# Fitting a helical minibinder to an AraC/XylS-type domain

How can a small protein cover a long surface where oily side chains sit beside charged ones? Burying hydrophobic groups is generally favorable, but polar groups stripped of water need new partners. This is the problem posed by the target, an HTH araC/xylS-type domain-containing protein from Chryseobacterium.

Target sequence: MGTSLFLNPENETTCSTLISLIEQEYKGASRTELLKAYLKAFCIIIGEQITPQEPLQNDRQRIQELVGLIEKYYITHKETKFYAEKLKISTHHLNDIVRLLRGTTVKKMINQRVVLEAKRELSFGPLL

The starting binder has 83 residues and meets the target mainly through two helices.

Starting sequence: SSLRELLAALLDRFEKLQNSVDVFQEDLAYIKRMVKKGGADKNPQIRRHIRRLDEVLRRAKELKERVERAVDEVAAAILAAQQ

Every structure and binding effect described here is inferred by computation rather than observed. Each mutant is compared with the parent sequence, meaning the best design so far.

## The hydrophobic center and its flanks

The first mutant combines S20P and L53Q. Binder Ser20, in helix 1, hydrogen-bonds to target Tyr26, Ser30 and Thr32, while Leu53, in helix 2, rests on target Ile19, Leu39 and Phe42. If the binder undergoes both mutations, its complex is predicted to form far less readily. No reliable pose emerges. Proline may disrupt the helix and glutamine may suit the oily patch poorly, but their effects cannot be separated.

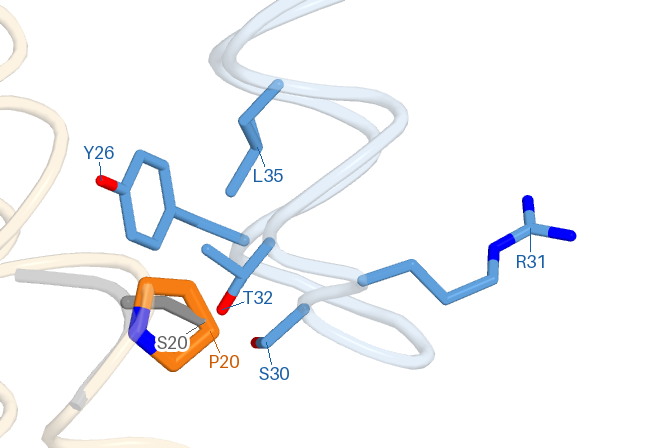
S20P overlaid on the parent's pose near target Tyr26, Ser30 and Thr32, with the old side chain gray, the new one orange and target residues blue. In every panel, a dashed line is a polar contact in that particular model; the text counts only contacts that most of the models share.

L11E replaces a helix 1 leucine lying against target Lys119 and Arg120. For this mutant, predicted affinity is down. The glutamate finds no lasting partner, the pose shifts, and binder Arg4 loses its contacts. Although both target residues are positive, it is probably their hydrocarbon stems that matter to position 11.

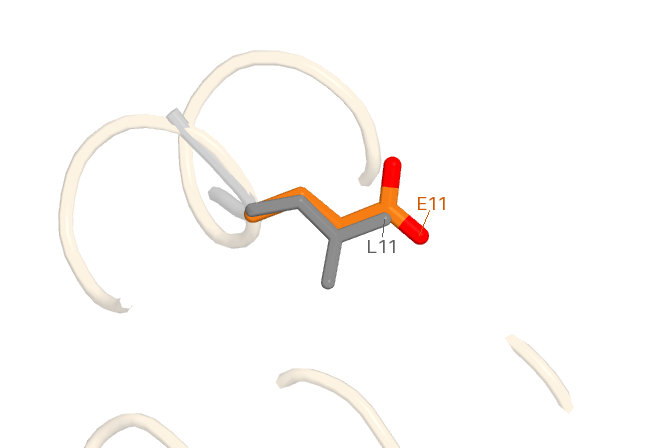
L11E with the old binder laid onto the new pose, and no target residue close enough to draw.

E68P alters a helix 2 glutamate that only grazes target Lys119. Modelled binding shows a loss relative to the parent sequence. Proline grazes the same lysine, so the direct contact explains little. Lacking a backbone NH, it likely strains the helix.

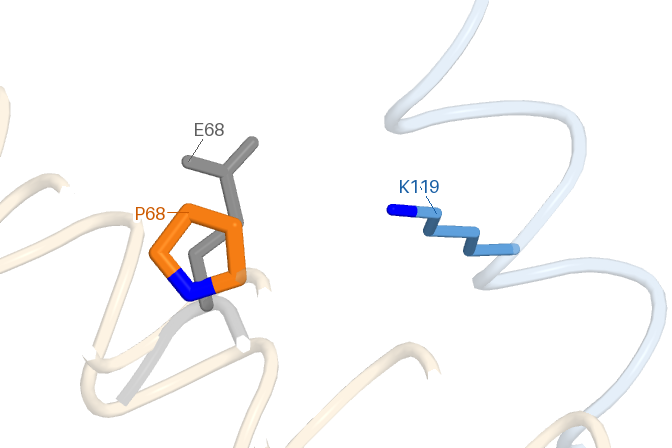
E68P beside target Lys119.

D12E lengthens the helix 1 aspartate that forms a salt bridge with target Arg120. With this mutation, the complex is expected to form about as readily. Glu12 of the binder keeps no stable contact, suggesting that the bridge is dispensable, perhaps because binder Glu15 also pairs with Arg120.

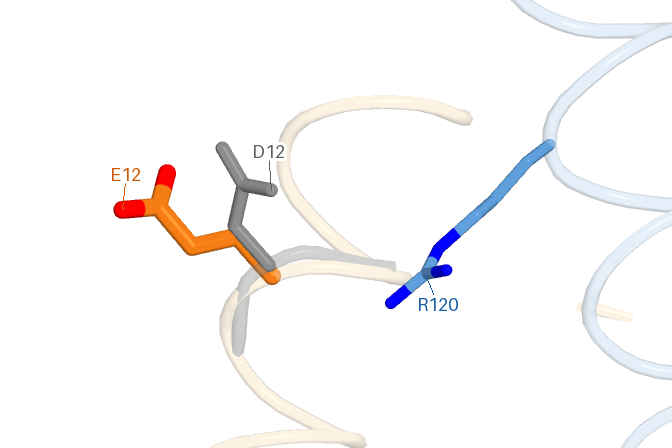
D12E beside target Arg120.

I46E puts an acid in place of a helix 2 isoleucine touching target Phe6. Predicted affinity is roughly flat. The glutamate still touches Phe6 and adds a hydrogen bond to target Ser4. This rim position probably leaves its charge enough access to water.

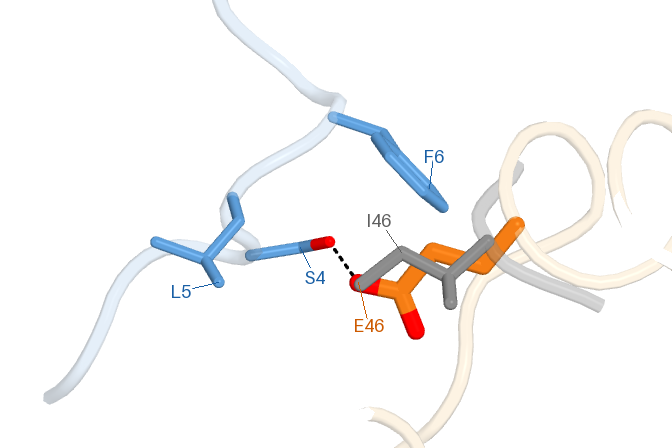
I46E with target Ser4, Leu5 and Phe6.

## Helix 1 near target Arg60 and Arg102

E26R reverses the charge of a binder glutamate that touches target Leu101 and forms a salt bridge with Arg102. Computed binding shows a large loss against the parent sequence. The new arginine still reaches Leu101 but lies close to target Arg60 and Arg102, so repulsion likely replaces attraction.

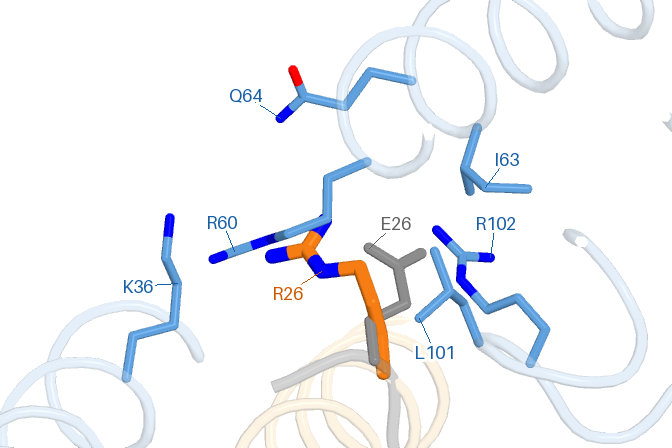
E26R among target Arg60, Leu101 and Arg102.

R33M changes a helix 1 arginine resting on target Leu56 and Leu100. If the binder takes this mutation, its complex is predicted to form more readily. Methionine touches the same leucines, and plausibly suits them better because it offers a flexible chain without a charge to desolvate. R33M joins the parent sequence.

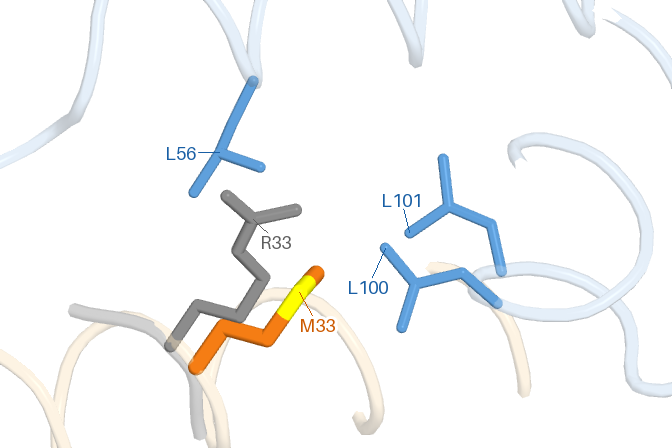
R33M against target Leu56, Leu100 and Leu101.

R13N and R48Y come together. In this parent, binder Arg13 hydrogen-bonds to the backbone of target Gly28, and binder Arg48 pairs with target Glu12. Predicted affinity stays about level. Neither replacement holds a contact, so both interactions appear expendable in this setting, though compensating effects cannot be excluded.

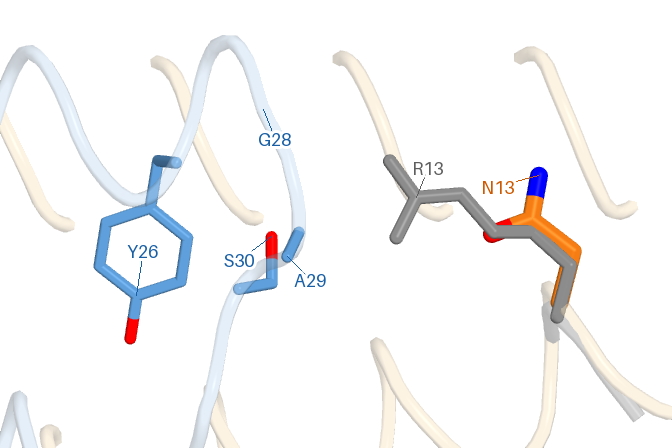
R13N near target Tyr26, Gly28, Ala29 and Ser30.

The next mutant carries V23Q and K37T, both in helix 1. Binder Val23 lies against target Thr32 and Lys36, and binder Lys37 touches target Gln53. Modelled binding shows a gain over the parent sequence. Gln23 retains valine's partners, Thr37 adds a hydrogen bond to Gln53, and binder Glu26 now packs against target Arg60 and Leu101. Better polar matching may help, but neither mutation can be credited alone. Both are carried forward.

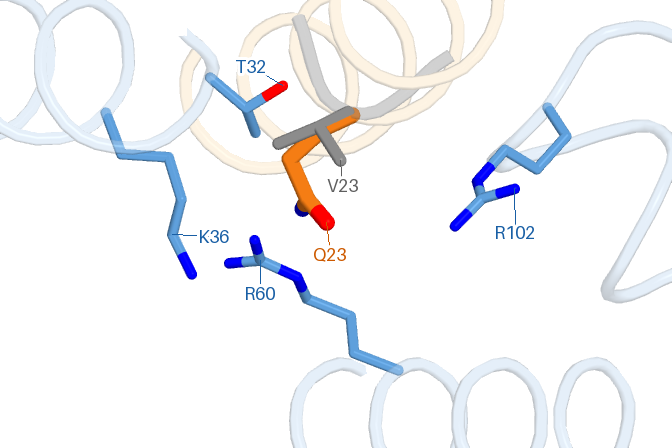
V23Q near target Thr32, Lys36, Arg60 and Arg102.

## The central groove and the patch around target Leu122

H49S shrinks a helix 2 histidine that hydrogen-bonds to target Glu12 and covers Cys15, Ile19 and Phe42. The resulting complex is expected to form about as readily. Serine keeps only Phe42, but binder Gln45 picks up a hydrogen bond to Glu12, which may offset the loss.

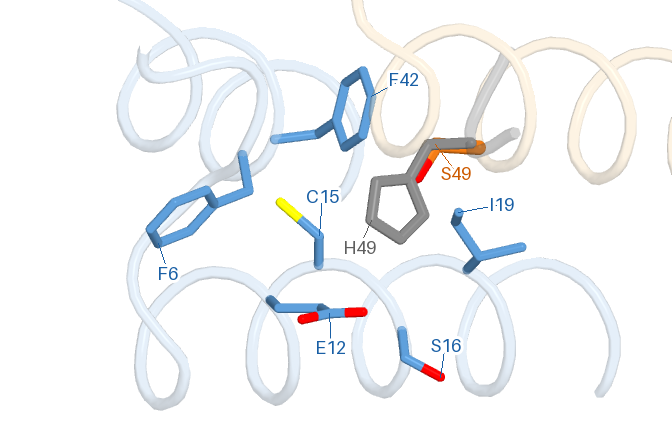
H49S with target Glu12, Cys15, Ile19 and Phe42.

R4W is paired with R48I. Binder Arg4 hydrogen-bonds to the backbone of target Leu122 and touches Ser123, Gly125 and Pro126, while binder Arg48 pairs with target Glu12. Predicted affinity is sharply down. Tryptophan keeps Ser123 and Pro126 but loses the hydrogen bond, and isoleucine makes no lasting contact. The earlier tolerance of R48Y casts suspicion on R4W, although neither mutation is tested alone.

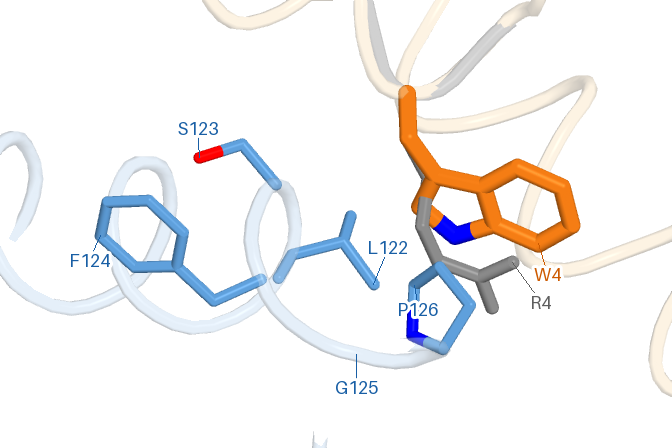
R4W along target Leu122 through Pro126.

S20F puts an aromatic ring at binder position 20, where serine now touches target Ser30 and Thr32 and makes a backbone hydrogen bond with Tyr26. Computed binding improves on the parent sequence. Phenylalanine contacts target Ile22, Glu25, Tyr26, Ser30, Arg31 and Leu35, apparently filling a pocket that serine leaves largely empty. Binder Arg13 also gains a hydrogen bond to the backbone of target Lys27. S20F enters the parent sequence.

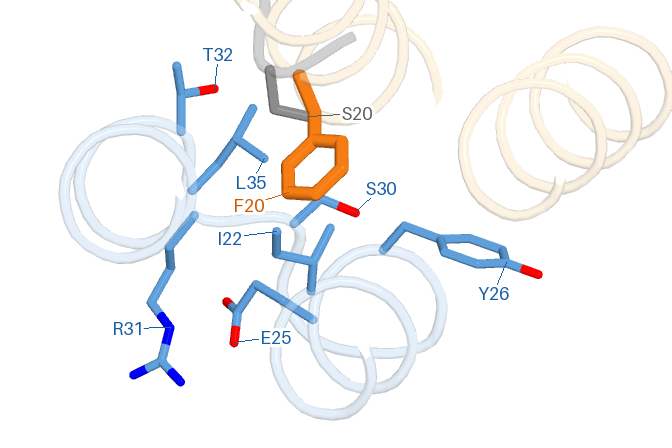
S20F among target Ile22, Glu25, Tyr26, Ser30, Arg31 and Leu35.

L7F enlarges a helix 1 leucine packed against target Leu122 and Ser123. With this mutation, the complex is predicted to form much less readily. The ring additionally reaches target Lys119, but binder Leu11 and Asp12 lose their polar bonds to target Arg120. Extra bulk probably displaces neighbors here, so a wider reach need not mean a better fit.

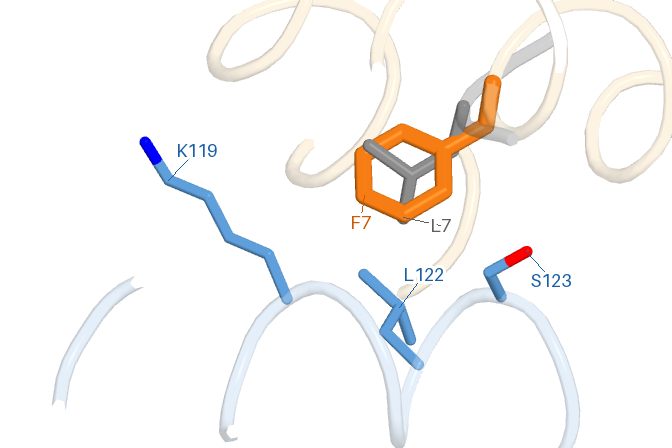
L7F against target Lys119, Leu122 and Ser123.

L11K revisits the binder leucine that lies on target Lys119 and Arg120 and makes a backbone hydrogen bond with the latter. Predicted affinity falls steeply. Lysine holds no contact, and binder Arg4 and Leu7 lose their hold on target Leu122. Since both charges fare poorly, position 11 likely needs hydrophobic packing, with repulsion an added cost for lysine.

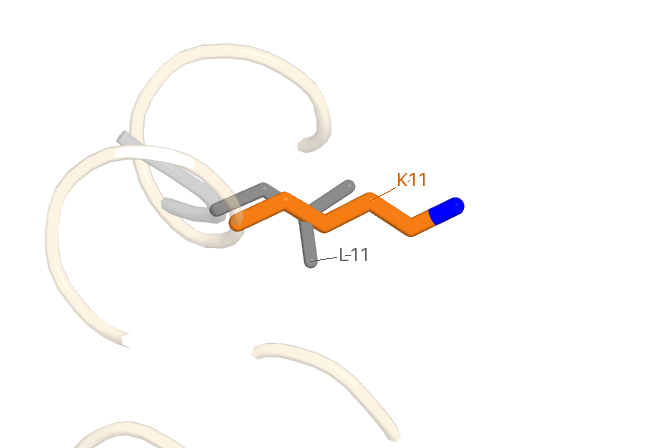
L11K with the old binder laid onto the new pose, and no target residue near enough to show.

## The arginine pair, the loop after target Tyr26 and the groove

E26D shortens binder Glu26, which now forms salt bridges with both target Arg60 and Arg102 and also contacts Leu101. Modelled binding shows a loss relative to the parent sequence. Aspartate retains only Arg102. Taken with E26R, this suggests that the site needs both negative charge and glutamate's reach.

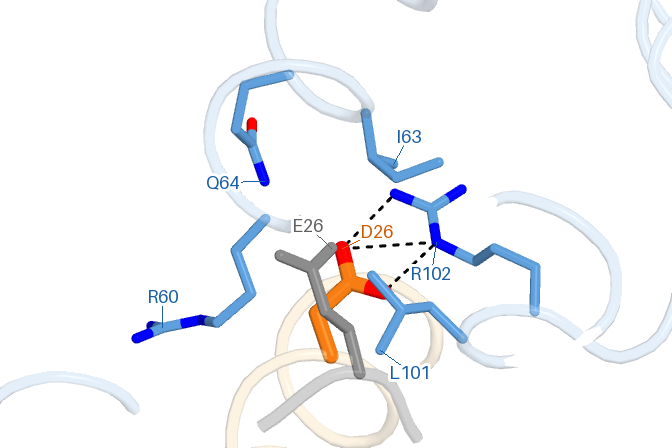
D26, introduced by E26D in the binder, near target Arg60, Leu101 and Arg102.

R13G removes a binder side chain that by now hydrogen-bonds to target Ser30 and the backbone of Tyr26, Lys27 and Gly28. If the binder undergoes this mutation, its complex is expected to form far less readily. Those bonds vanish, and binder Phe20 loses part of its packing. Why was asparagine tolerated earlier, alongside R48Y? Arg13 was less engaged in that parent, and glycine may also loosen the helix.

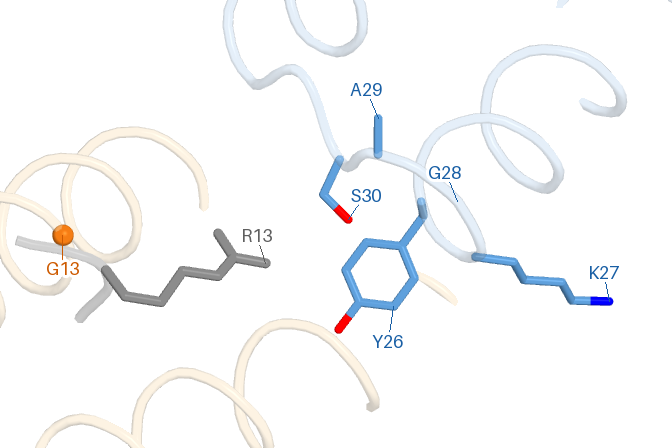
R13G beside the target stretch from Tyr26 to Ser30.

N19A trims a helix 1 asparagine that only brushes target Thr32. Predicted affinity is strongly down. Alanine has no stable contact, binder Phe20 loses target Ile22, and binder Arg13 loses target Lys27. A subtle repositioning is possible, but the slight original contact does not explain so large an effect.

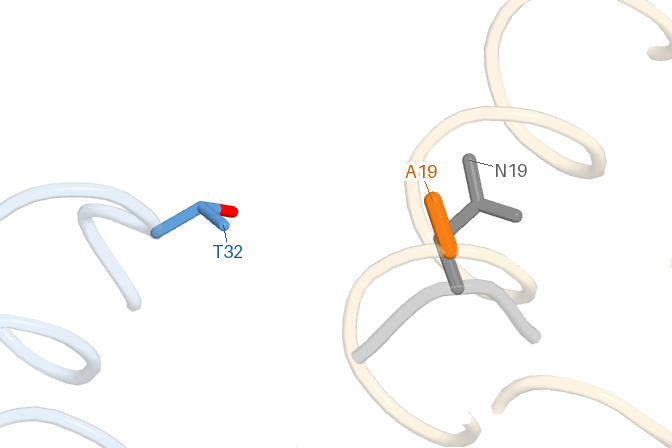
N19A beside target Thr32.

K16Y replaces a helix 1 lysine that skims target Ala29, Ser30 and Thr32. Computed binding shows a large loss against the parent sequence. Tyrosine packs and hydrogen-bonds at Ser30 and Thr32, yet binder Arg13 loses its bonds to the target backbone from Tyr26 to Gly28. The ring seems to gain its contacts at the expense of more valuable ones.

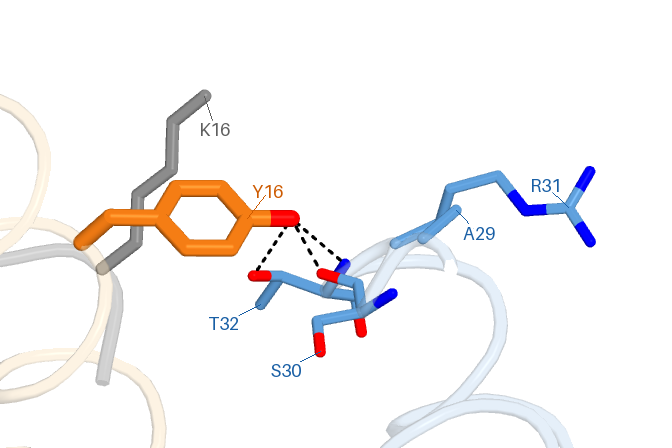
K16Y with target Ala29, Ser30, Arg31 and Thr32.

L53R introduces a charge where binder Leu53 sits on target Ile19, Leu39 and Phe42. With this mutation, the complex is predicted to form far less readily. No dependable pose is found, as with the mutant containing L53Q. This hydrophobic patch probably offers a polar group nothing to replace the water it gives up.

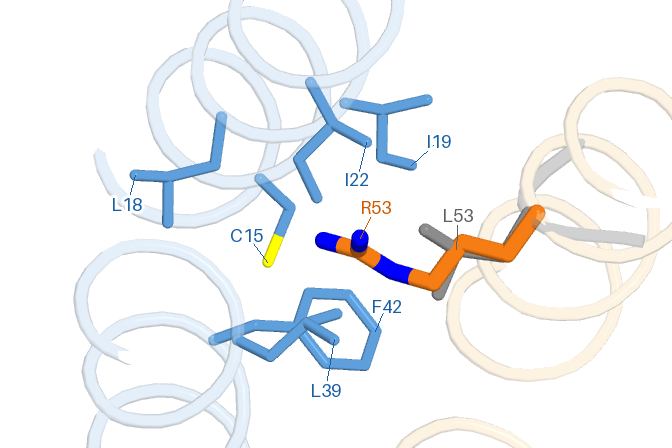
L53R overlaid on the parent's pose, with target Ile19, Leu39 and Phe42.

## The whole interface

The best design carries S20F, V23Q, R33M and K37T. It has a confidently modelled interface and is predicted to bind far better than the starting binder.

Final sequence: SSLRELLAALLDRFEKLQNFVDQFQEDLAYIKMMVKTGGADKNPQIRRHIRRLDEVLRRAKELKERVERAVDEVAAAILAAQQ

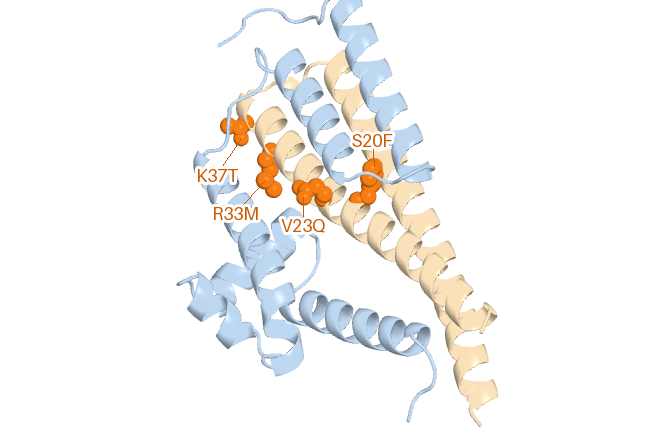
The final complex, with the target pale blue, the binder pale orange and the side chains that differ from the start as orange spheres.

The predictions favor hydrophobic side chains matched in size to each patch. At the center, that means binder Phe20 in the pocket by target Ile22, Tyr26 and Leu35, and binder Leu53 against target Ile19, Leu39 and Phe42. Binder Phe24 and Ile31 extend this packing, though neither is tested. Methionine at binder position 33 suits target Leu56 and Leu100, and leucines at 7 and 11 suit the stretch from target Lys119 to Ser123.

Among polar contacts, the predictions favor binder Glu26 spanning target Arg60 and Arg102, binder Arg13 holding the loop after target Tyr26 and, less certainly, binder Arg4 at the backbone of target Leu122. Binder Gln23 and Thr37 are supported only as a pair, and Asn19 is worth keeping for reasons that remain unclear. Binder positions 12, 46 and 49, and probably 48, tolerate the substitutions tried.

The predictions argue against charge at binder positions 11 and 53, a shorter or positive side chain at 26, aromatic bulk at 7 and 16, and proline or glycine at the helical positions tested.